# Antibody Fv designs against a DUF4326 domain-containing protein

The target was a DUF4326 domain-containing protein from Pseudomonadota: MTPQRVQLSRKKGWRMPPNTISVARPGRWGNPFSVLPELAPGTPVGRYVAMPNVEEAVAAFRRWLEEDPAGRRLAEEAKAQLAGRNLACWCPLDGPCHAQVLLELVNSRS

The starting Fv, numbered sequentially along each chain, was: VH: EVQLVQSGAEVKKPGASVKVSCKASGYTSTDYSYHWVRQAPGQGLEWIGGIFLFDGYTKYRRKFQGRVTMTADTSTSTVYMELSSLRSEDTAVYYCTRYEWGGPGQTLDYWGQGTLVTVSS VL: DVQVTQSPSSLSASVGDRVTITCRSSQSLYDYDTPQSLSWYLHKPGKAPQLLIYGVSNRDSGVPDRFSGSGSGTDFTLTISSLQPEDFATYYCLQDLDLPWTFGQGTKVEIK

Every structure and every effect on binding described here came from computation, not from experiment.

## Heavy-chain p.Asp31Tyr

The first design carried heavy-chain p.Asp31Tyr, in CDR-H1, and its predicted binding was reduced. The aspartate had only grazed target Met16 and Thr20, and the tyrosine variant could not be placed reliably. Such faint contacts did not explain the loss. The starting Fv remained the best so far, the incumbent.

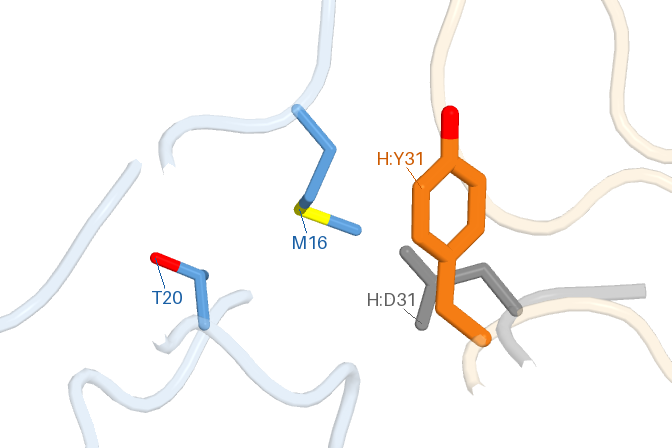
Heavy-chain p.Asp31Tyr near target Met16 and Thr20, with the old side chain gray, the new one orange and target residues blue. Only one of the repeated predictions is pictured each time, with dashes for its possible hydrogen bonds; the text goes by what most predictions agree on, which may be fewer bonds.

## Heavy-chain p.Tyr57Leu

In CDR-H2, heavy-chain p.Tyr57Leu reduced predicted binding and was dropped. The tyrosine had rested against target Arg28, whereas leucine left the binding mode uncertain. An aromatic ring probably offered the arginine a flat face that a branched side chain could not.

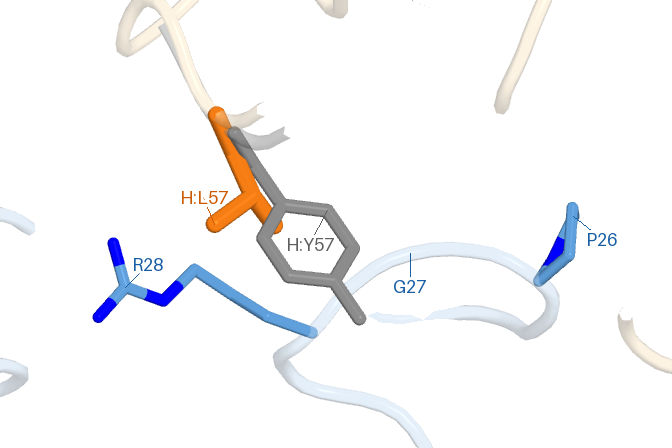
Heavy-chain p.Tyr57Leu, laid onto the earlier pose, with target Pro26, Gly27 and Arg28.

## Light-chain p.Tyr32Phe

With light-chain p.Tyr32Phe, in CDR-L1, predicted binding was reduced. The tyrosine had hydrogen-bonded to target Asn31 while nestling against target Val35, Val54 and Cys91. Removing just its hydroxyl left no dependable model of the complex, which suggested that this largely hydrophobic patch also rewarded a polar group. Tyrosine stayed.

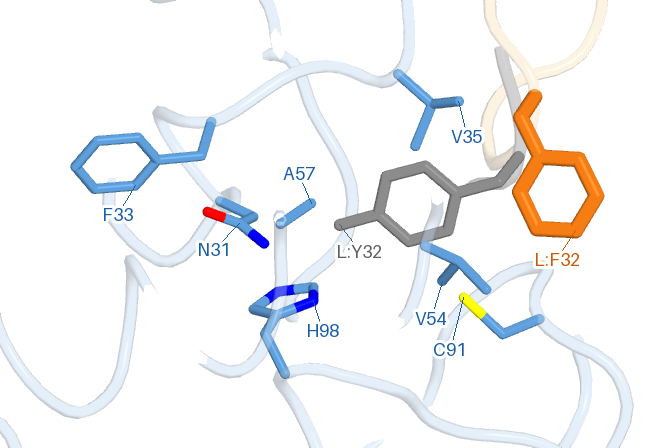
Light-chain p.Tyr32Phe among target residues including Asn31, Val35, Val54 and Cys91.

## Light-chain p.Asp31Asn

Next door, light-chain p.Asp31Asn greatly improved predicted binding and gave a new incumbent. The aspartate had formed a salt bridge with target Arg25 and hydrogen bonds to target Ser34 and the Val35 backbone, yet asparagine merely brushed Val35.

The whole Fv shifted, however. Heavy-chain Phe54 moved from target Ile21 to Gly27 and Arg28, heavy-chain Asp55 switched its salt bridge from target Arg28 to Arg47, and heavy-chain Pro104 lost its packing against target Arg10. The benefit may have come from this rearrangement, since the local contacts did not account for it.

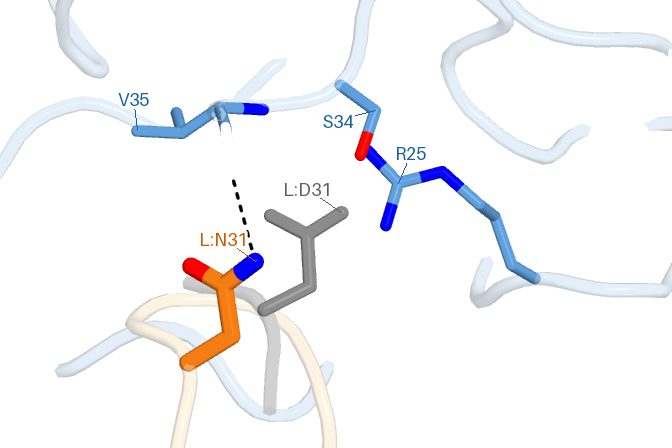
Light-chain p.Asp31Asn with target Arg25, Ser34 and Val35.

## Light-chain p.Trp101Met

Light-chain p.Trp101Met, in CDR-L3, improved predicted binding and was carried forward. The tryptophan had touched target Pro26 at the start, but had no consistent partner in the incumbent, and methionine found none either.

The pose moved again. Heavy-chain Phe54 returned to target Ile21, heavy-chain Asp55 and Tyr57 regained target Arg28, and heavy-chain Phe52 drew away from target Pro26. A smaller, more flexible side chain may have let the neighbouring loops settle differently.

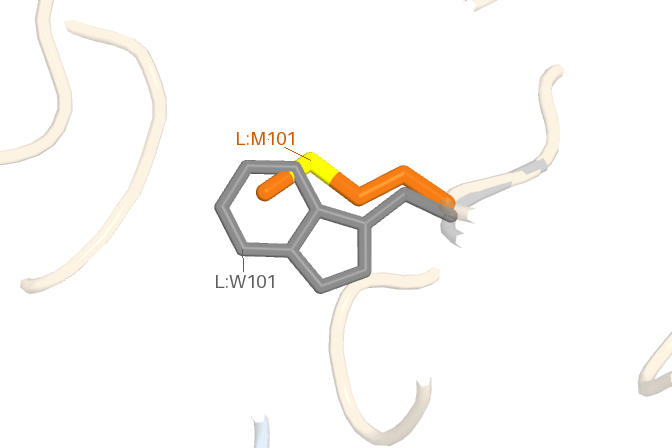
Light-chain p.Trp101Met, with the old binder laid onto the new pose and no target residue near enough to draw.

## Heavy-chain p.Gly102Ala

In CDR-H3, heavy-chain p.Gly102Ala left predicted binding essentially unchanged. Both residues made the same backbone-to-backbone hydrogen bond with target Met16, so the methyl group seemed tolerated without adding anything. The incumbent stood.

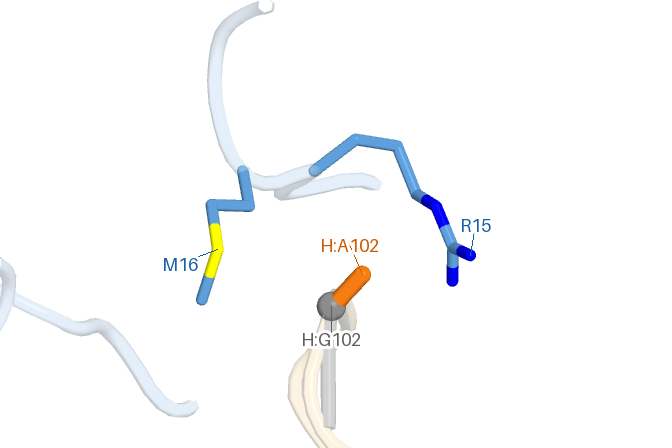
Heavy-chain p.Gly102Ala beside target Arg15 and Met16.

## Heavy-chain p.Asp55Val

The design with heavy-chain p.Asp55Val, in CDR-H2, showed sharply reduced predicted binding and was discarded. The aspartate had been salt-bridged to target Arg28, and with valine no convincing pose emerged. Valine offered neither charge nor side-chain hydrogen bonding, probably a poor match for this basic spot.

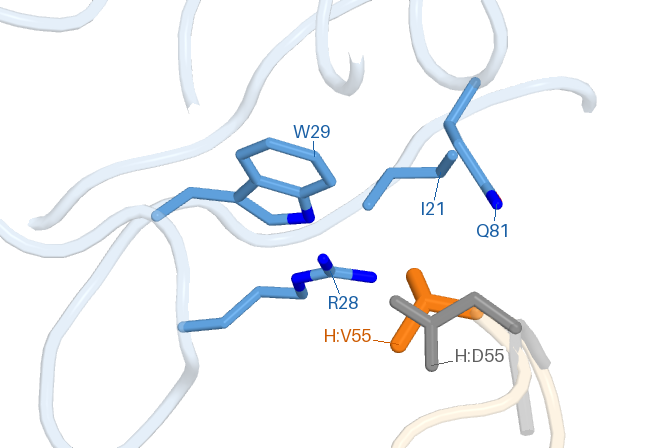
Heavy-chain p.Asp55Val, laid onto the earlier pose, with target Ile21, Arg28, Trp29 and Gln81.

## Light-chain p.Asp33Ile

Back in CDR-L1, light-chain p.Asp33Ile reduced predicted binding, so aspartate was retained. It had lain against target His98. Isoleucine instead reached target Val35, Val54 and Cys91, while heavy-chain Phe54 picked up target Trp29. These hydrophobic contacts looked attractive, but isoleucine may have competed with light-chain Tyr32 for the same patch.

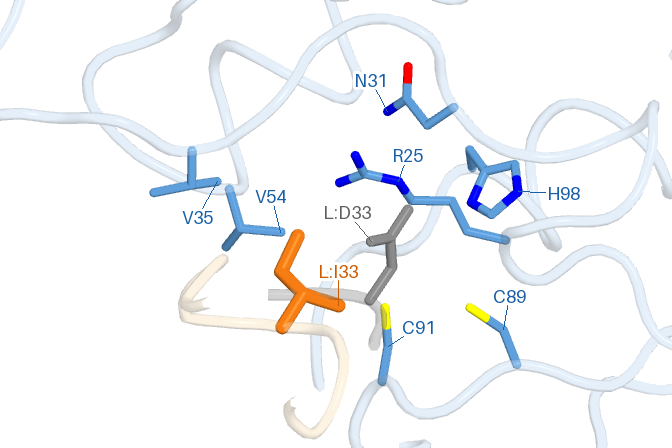
Light-chain p.Asp33Ile among target residues including Val35, Val54, Cys91 and His98.

## Light-chain p.Asp98Glu

After light-chain p.Asp98Glu, in CDR-L3, predicted binding was about the same, and the incumbent held. Aspartate had sat against target Arg47 and Tyr48, making a salt bridge to the first and a hydrogen bond to the second. The longer glutamate kept only the packing with Tyr48. The contacts did not reveal why this cost so little.

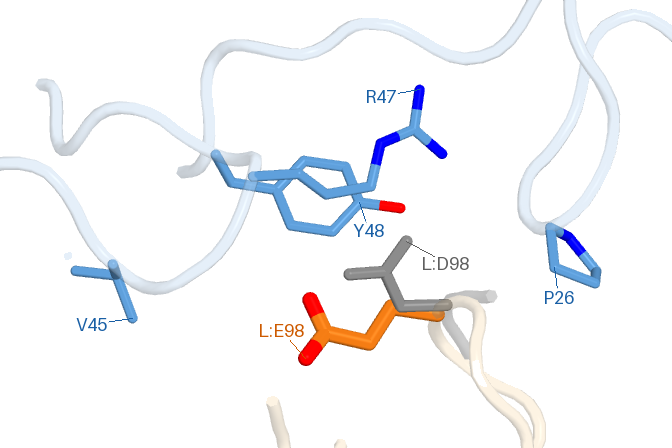
Light-chain p.Asp98Glu with target Pro26, Val45, Arg47 and Tyr48.

## Heavy-chain p.Pro104Arg

Heavy-chain p.Pro104Arg, in CDR-H3, made no appreciable difference to predicted binding and was not kept. Proline had held target Arg10 through packing and a backbone hydrogen bond, whereas arginine found no stable partner. Heavy-chain Gly102 also lost its bond to target Met16. New contacts from heavy-chain Phe54 to target Gln81, Leu82 and Arg85 perhaps compensated.

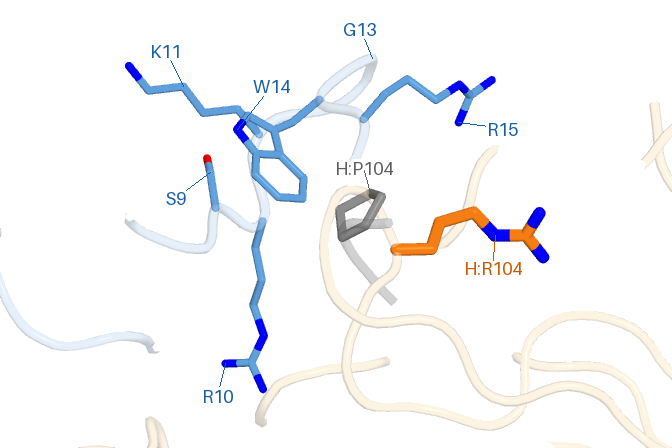
Heavy-chain p.Pro104Arg near target residues including Arg10, Lys11 and Trp14.

## Light-chain p.Tyr54Phe

The framework mutation light-chain p.Tyr54Phe left predicted binding effectively unchanged, and tyrosine remained. Either ring leaned on target Arg10, so this hydroxyl, unlike that of light-chain Tyr32, appeared dispensable.

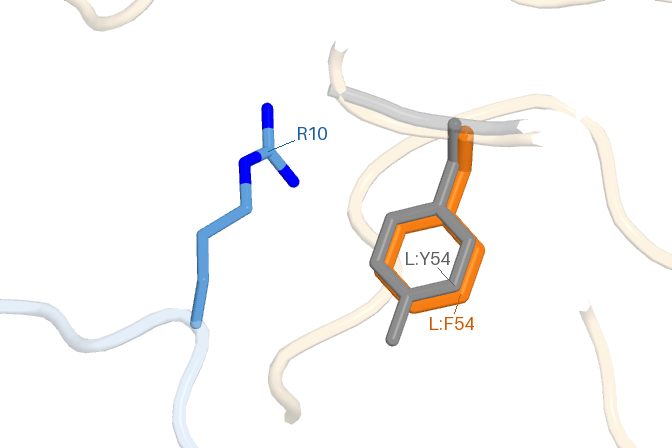
Light-chain p.Tyr54Phe beside target Arg10.

## Heavy-chain p.Gly105Lys

With heavy-chain p.Gly105Lys, in CDR-H3, predicted binding was improved, and this design became the incumbent. Lysine preserved glycine's backbone hydrogen bond to target Arg10. Elsewhere, heavy-chain Phe54 gained target Gln81 and Arg85, and light-chain Tyr54 let go of target Arg10. The new side chain had no partner of its own, so it may have acted through the shape or flexibility of the loop.

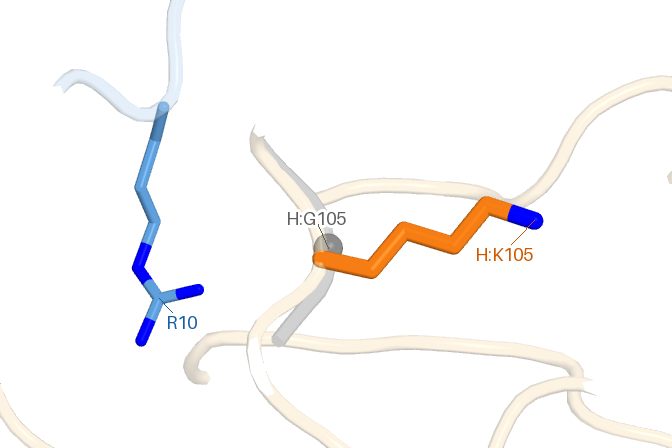
Heavy-chain p.Gly105Lys beside target Arg10.

## Light-chain p.Leu97Tyr

In CDR-L3, light-chain p.Leu97Tyr left predicted binding much as it was and was set aside. Both side chains lay against target Arg25, and the backbone of light-chain Gln36 gained a hydrogen bond to target Arg10. Leucine apparently already provided enough surface here.

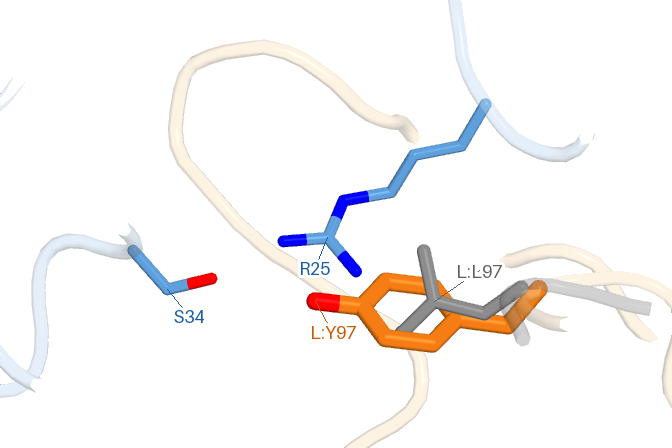
Light-chain p.Leu97Tyr with target Arg25 and Ser34.

## Heavy-chain p.Gly102Lys

Heavy-chain p.Gly102Lys, in CDR-H3, improved predicted binding and was adopted. The backbone bond to target Met16 persisted. Heavy-chain Asp55 traded its salt bridge with target Arg28 for packing there and a hydrogen bond to target Trp29, while heavy-chain Phe54 left target Gln81 and Arg85. Because alanine had been neutral, the gain probably reflected lysine's length or charge rather than the mere removal of glycine.

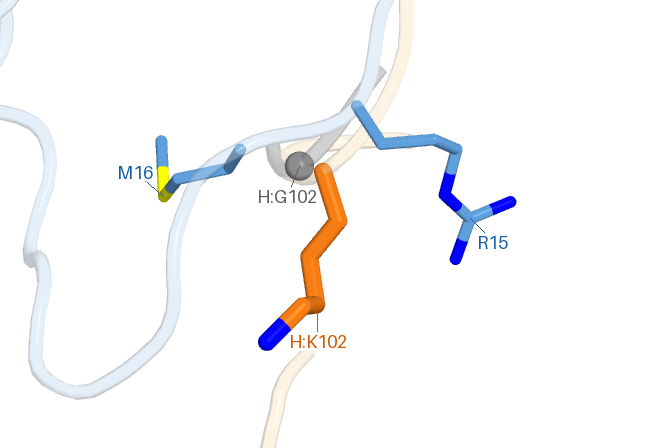
Heavy-chain p.Gly102Lys beside target Arg15 and Met16.

## Light-chain p.Ser37Asp

For light-chain p.Ser37Asp, in CDR-L1, predicted binding was roughly unchanged, so serine stayed. It had scarcely reached target Arg10, with which aspartate formed a salt bridge. Heavy-chain Pro104 also gained target Lys11. However, light-chain Tyr32 and Thr34 lost target Val35 and Trp90, respectively, which may have cancelled the benefit.

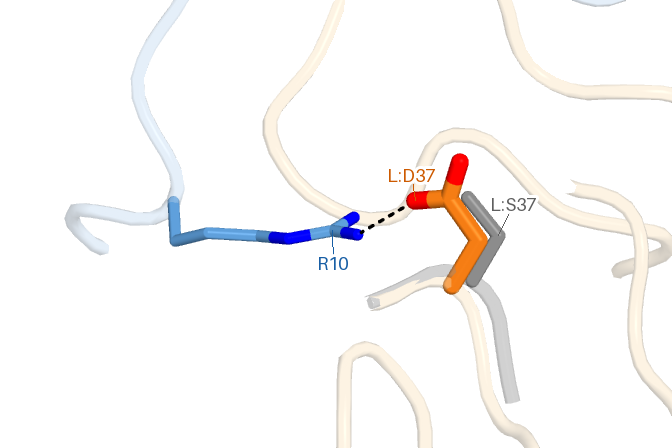
Light-chain p.Ser37Asp beside target Arg10.

## Heavy-chain p.Phe52Leu

In CDR-H2, heavy-chain p.Phe52Leu reduced predicted binding and was rejected. Phenylalanine had only skimmed target Pro26 and Gly27, and leucine made no lasting contact. Heavy-chain Trp101 gained packing with target Met16 and Ile21, as did heavy-chain Lys102 with Met16. But heavy-chain Asp55 lost target Arg28 and Trp29, and heavy-chain Tyr99 lost target Pro26, suggesting that the ring had helped position its neighbours.

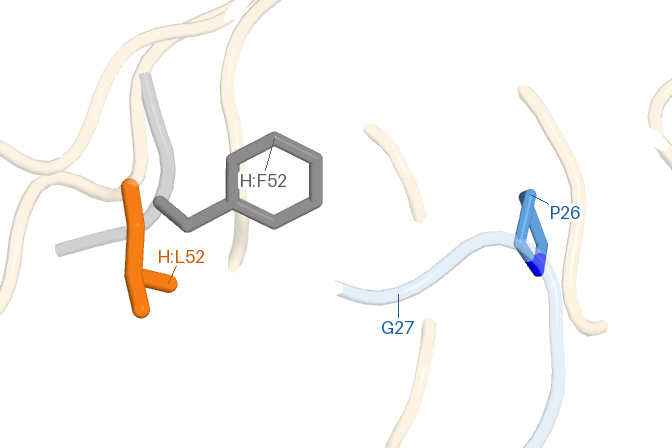
Heavy-chain p.Phe52Leu with target Pro26 and Gly27.

## Light-chain p.Leu99Phe

With light-chain p.Leu99Phe, in CDR-L3, predicted binding was strongly reduced, and the incumbent was kept. Both residues met target Pro26, but heavy-chain Asp55 parted from target Arg28 and Trp29, and light-chain Thr34 from target Trp90. The bulkier ring plausibly wedged the surfaces apart.

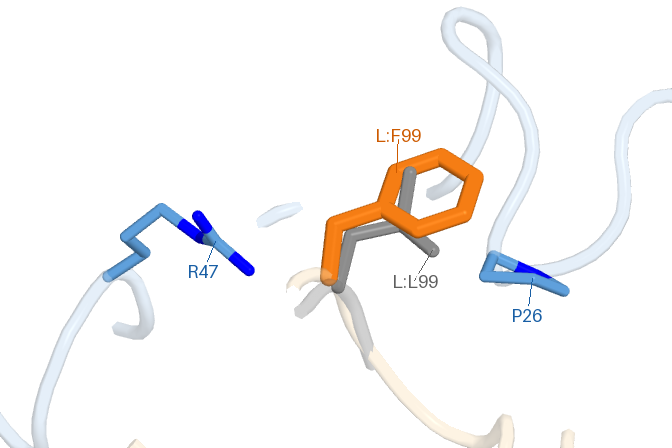
Light-chain p.Leu99Phe with target Pro26 and Arg47.

## Heavy-chain p.Gly102Lys/p.Gly105Lys with light-chain p.Asp31Asn/p.Trp101Met

The best design combined heavy-chain p.Gly102Lys/p.Gly105Lys with light-chain p.Asp31Asn/p.Trp101Met. Its predicted binding was greatly improved over the start, and its interface was modelled with confidence.

Its sequence was: VH: EVQLVQSGAEVKKPGASVKVSCKASGYTSTDYSYHWVRQAPGQGLEWIGGIFLFDGYTKYRRKFQGRVTMTADTSTSTVYMELSSLRSEDTAVYYCTRYEWKGPKQTLDYWGQGTLVTVSS VL: DVQVTQSPSSLSASVGDRVTITCRSSQSLYNYDTPQSLSWYLHKPGKAPQLLIYGVSNRDSGVPDRFSGSGSGTDFTLTISSLQPEDFATYYCLQDLDLPMTFGQGTKVEIK

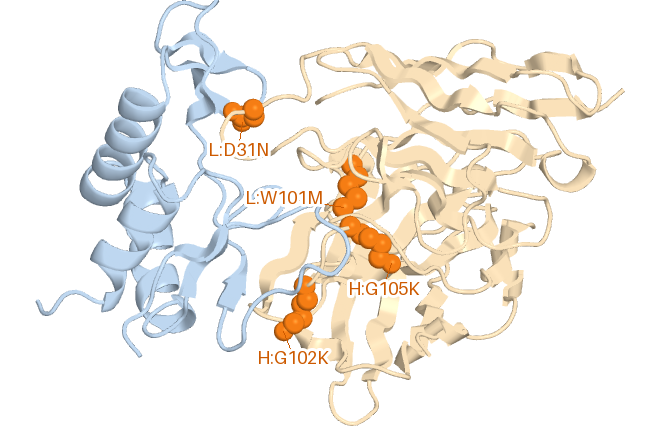
The whole final complex, with the target pale blue, the binder pale orange and side chains that differ from the start as orange spheres.

So what did the predictions favor against this target? Around target Pro26, they favored closely fitted hydrophobic residues: heavy-chain Tyr99 and Trp101 and light-chain Leu99, with heavy-chain Phe52 nearby. At target Arg28, they preferred an acid and an aromatic ring, heavy-chain Asp55 and Tyr57. The patch of target Val35, Val54 and Cys91 suited light-chain Tyr32, which ended up also hydrogen-bonded to the target Pro96 backbone.

The CDR-H3 backbone held target Arg10 and Met16, with lysine favored over glycine at heavy-chain positions 102 and 105. Heavy-chain Gln106 and light-chain Thr34 and Pro35 covered target Trp90, and either acid served at light-chain position 98, beside target Tyr48. Light-chain Asn31 and Met101 seemed to help indirectly, through the pose.

The predictions argued against replacing heavy-chain Asp31, heavy-chain Asp55 or light-chain Asp33 with the more hydrophobic residues tried, trimming heavy-chain Phe52 or Tyr57 to leucine, removing the light-chain Tyr32 hydroxyl, or enlarging light-chain Leu99. Even on this arginine-rich surface, an extra salt bridge was no guarantee of improved predicted binding.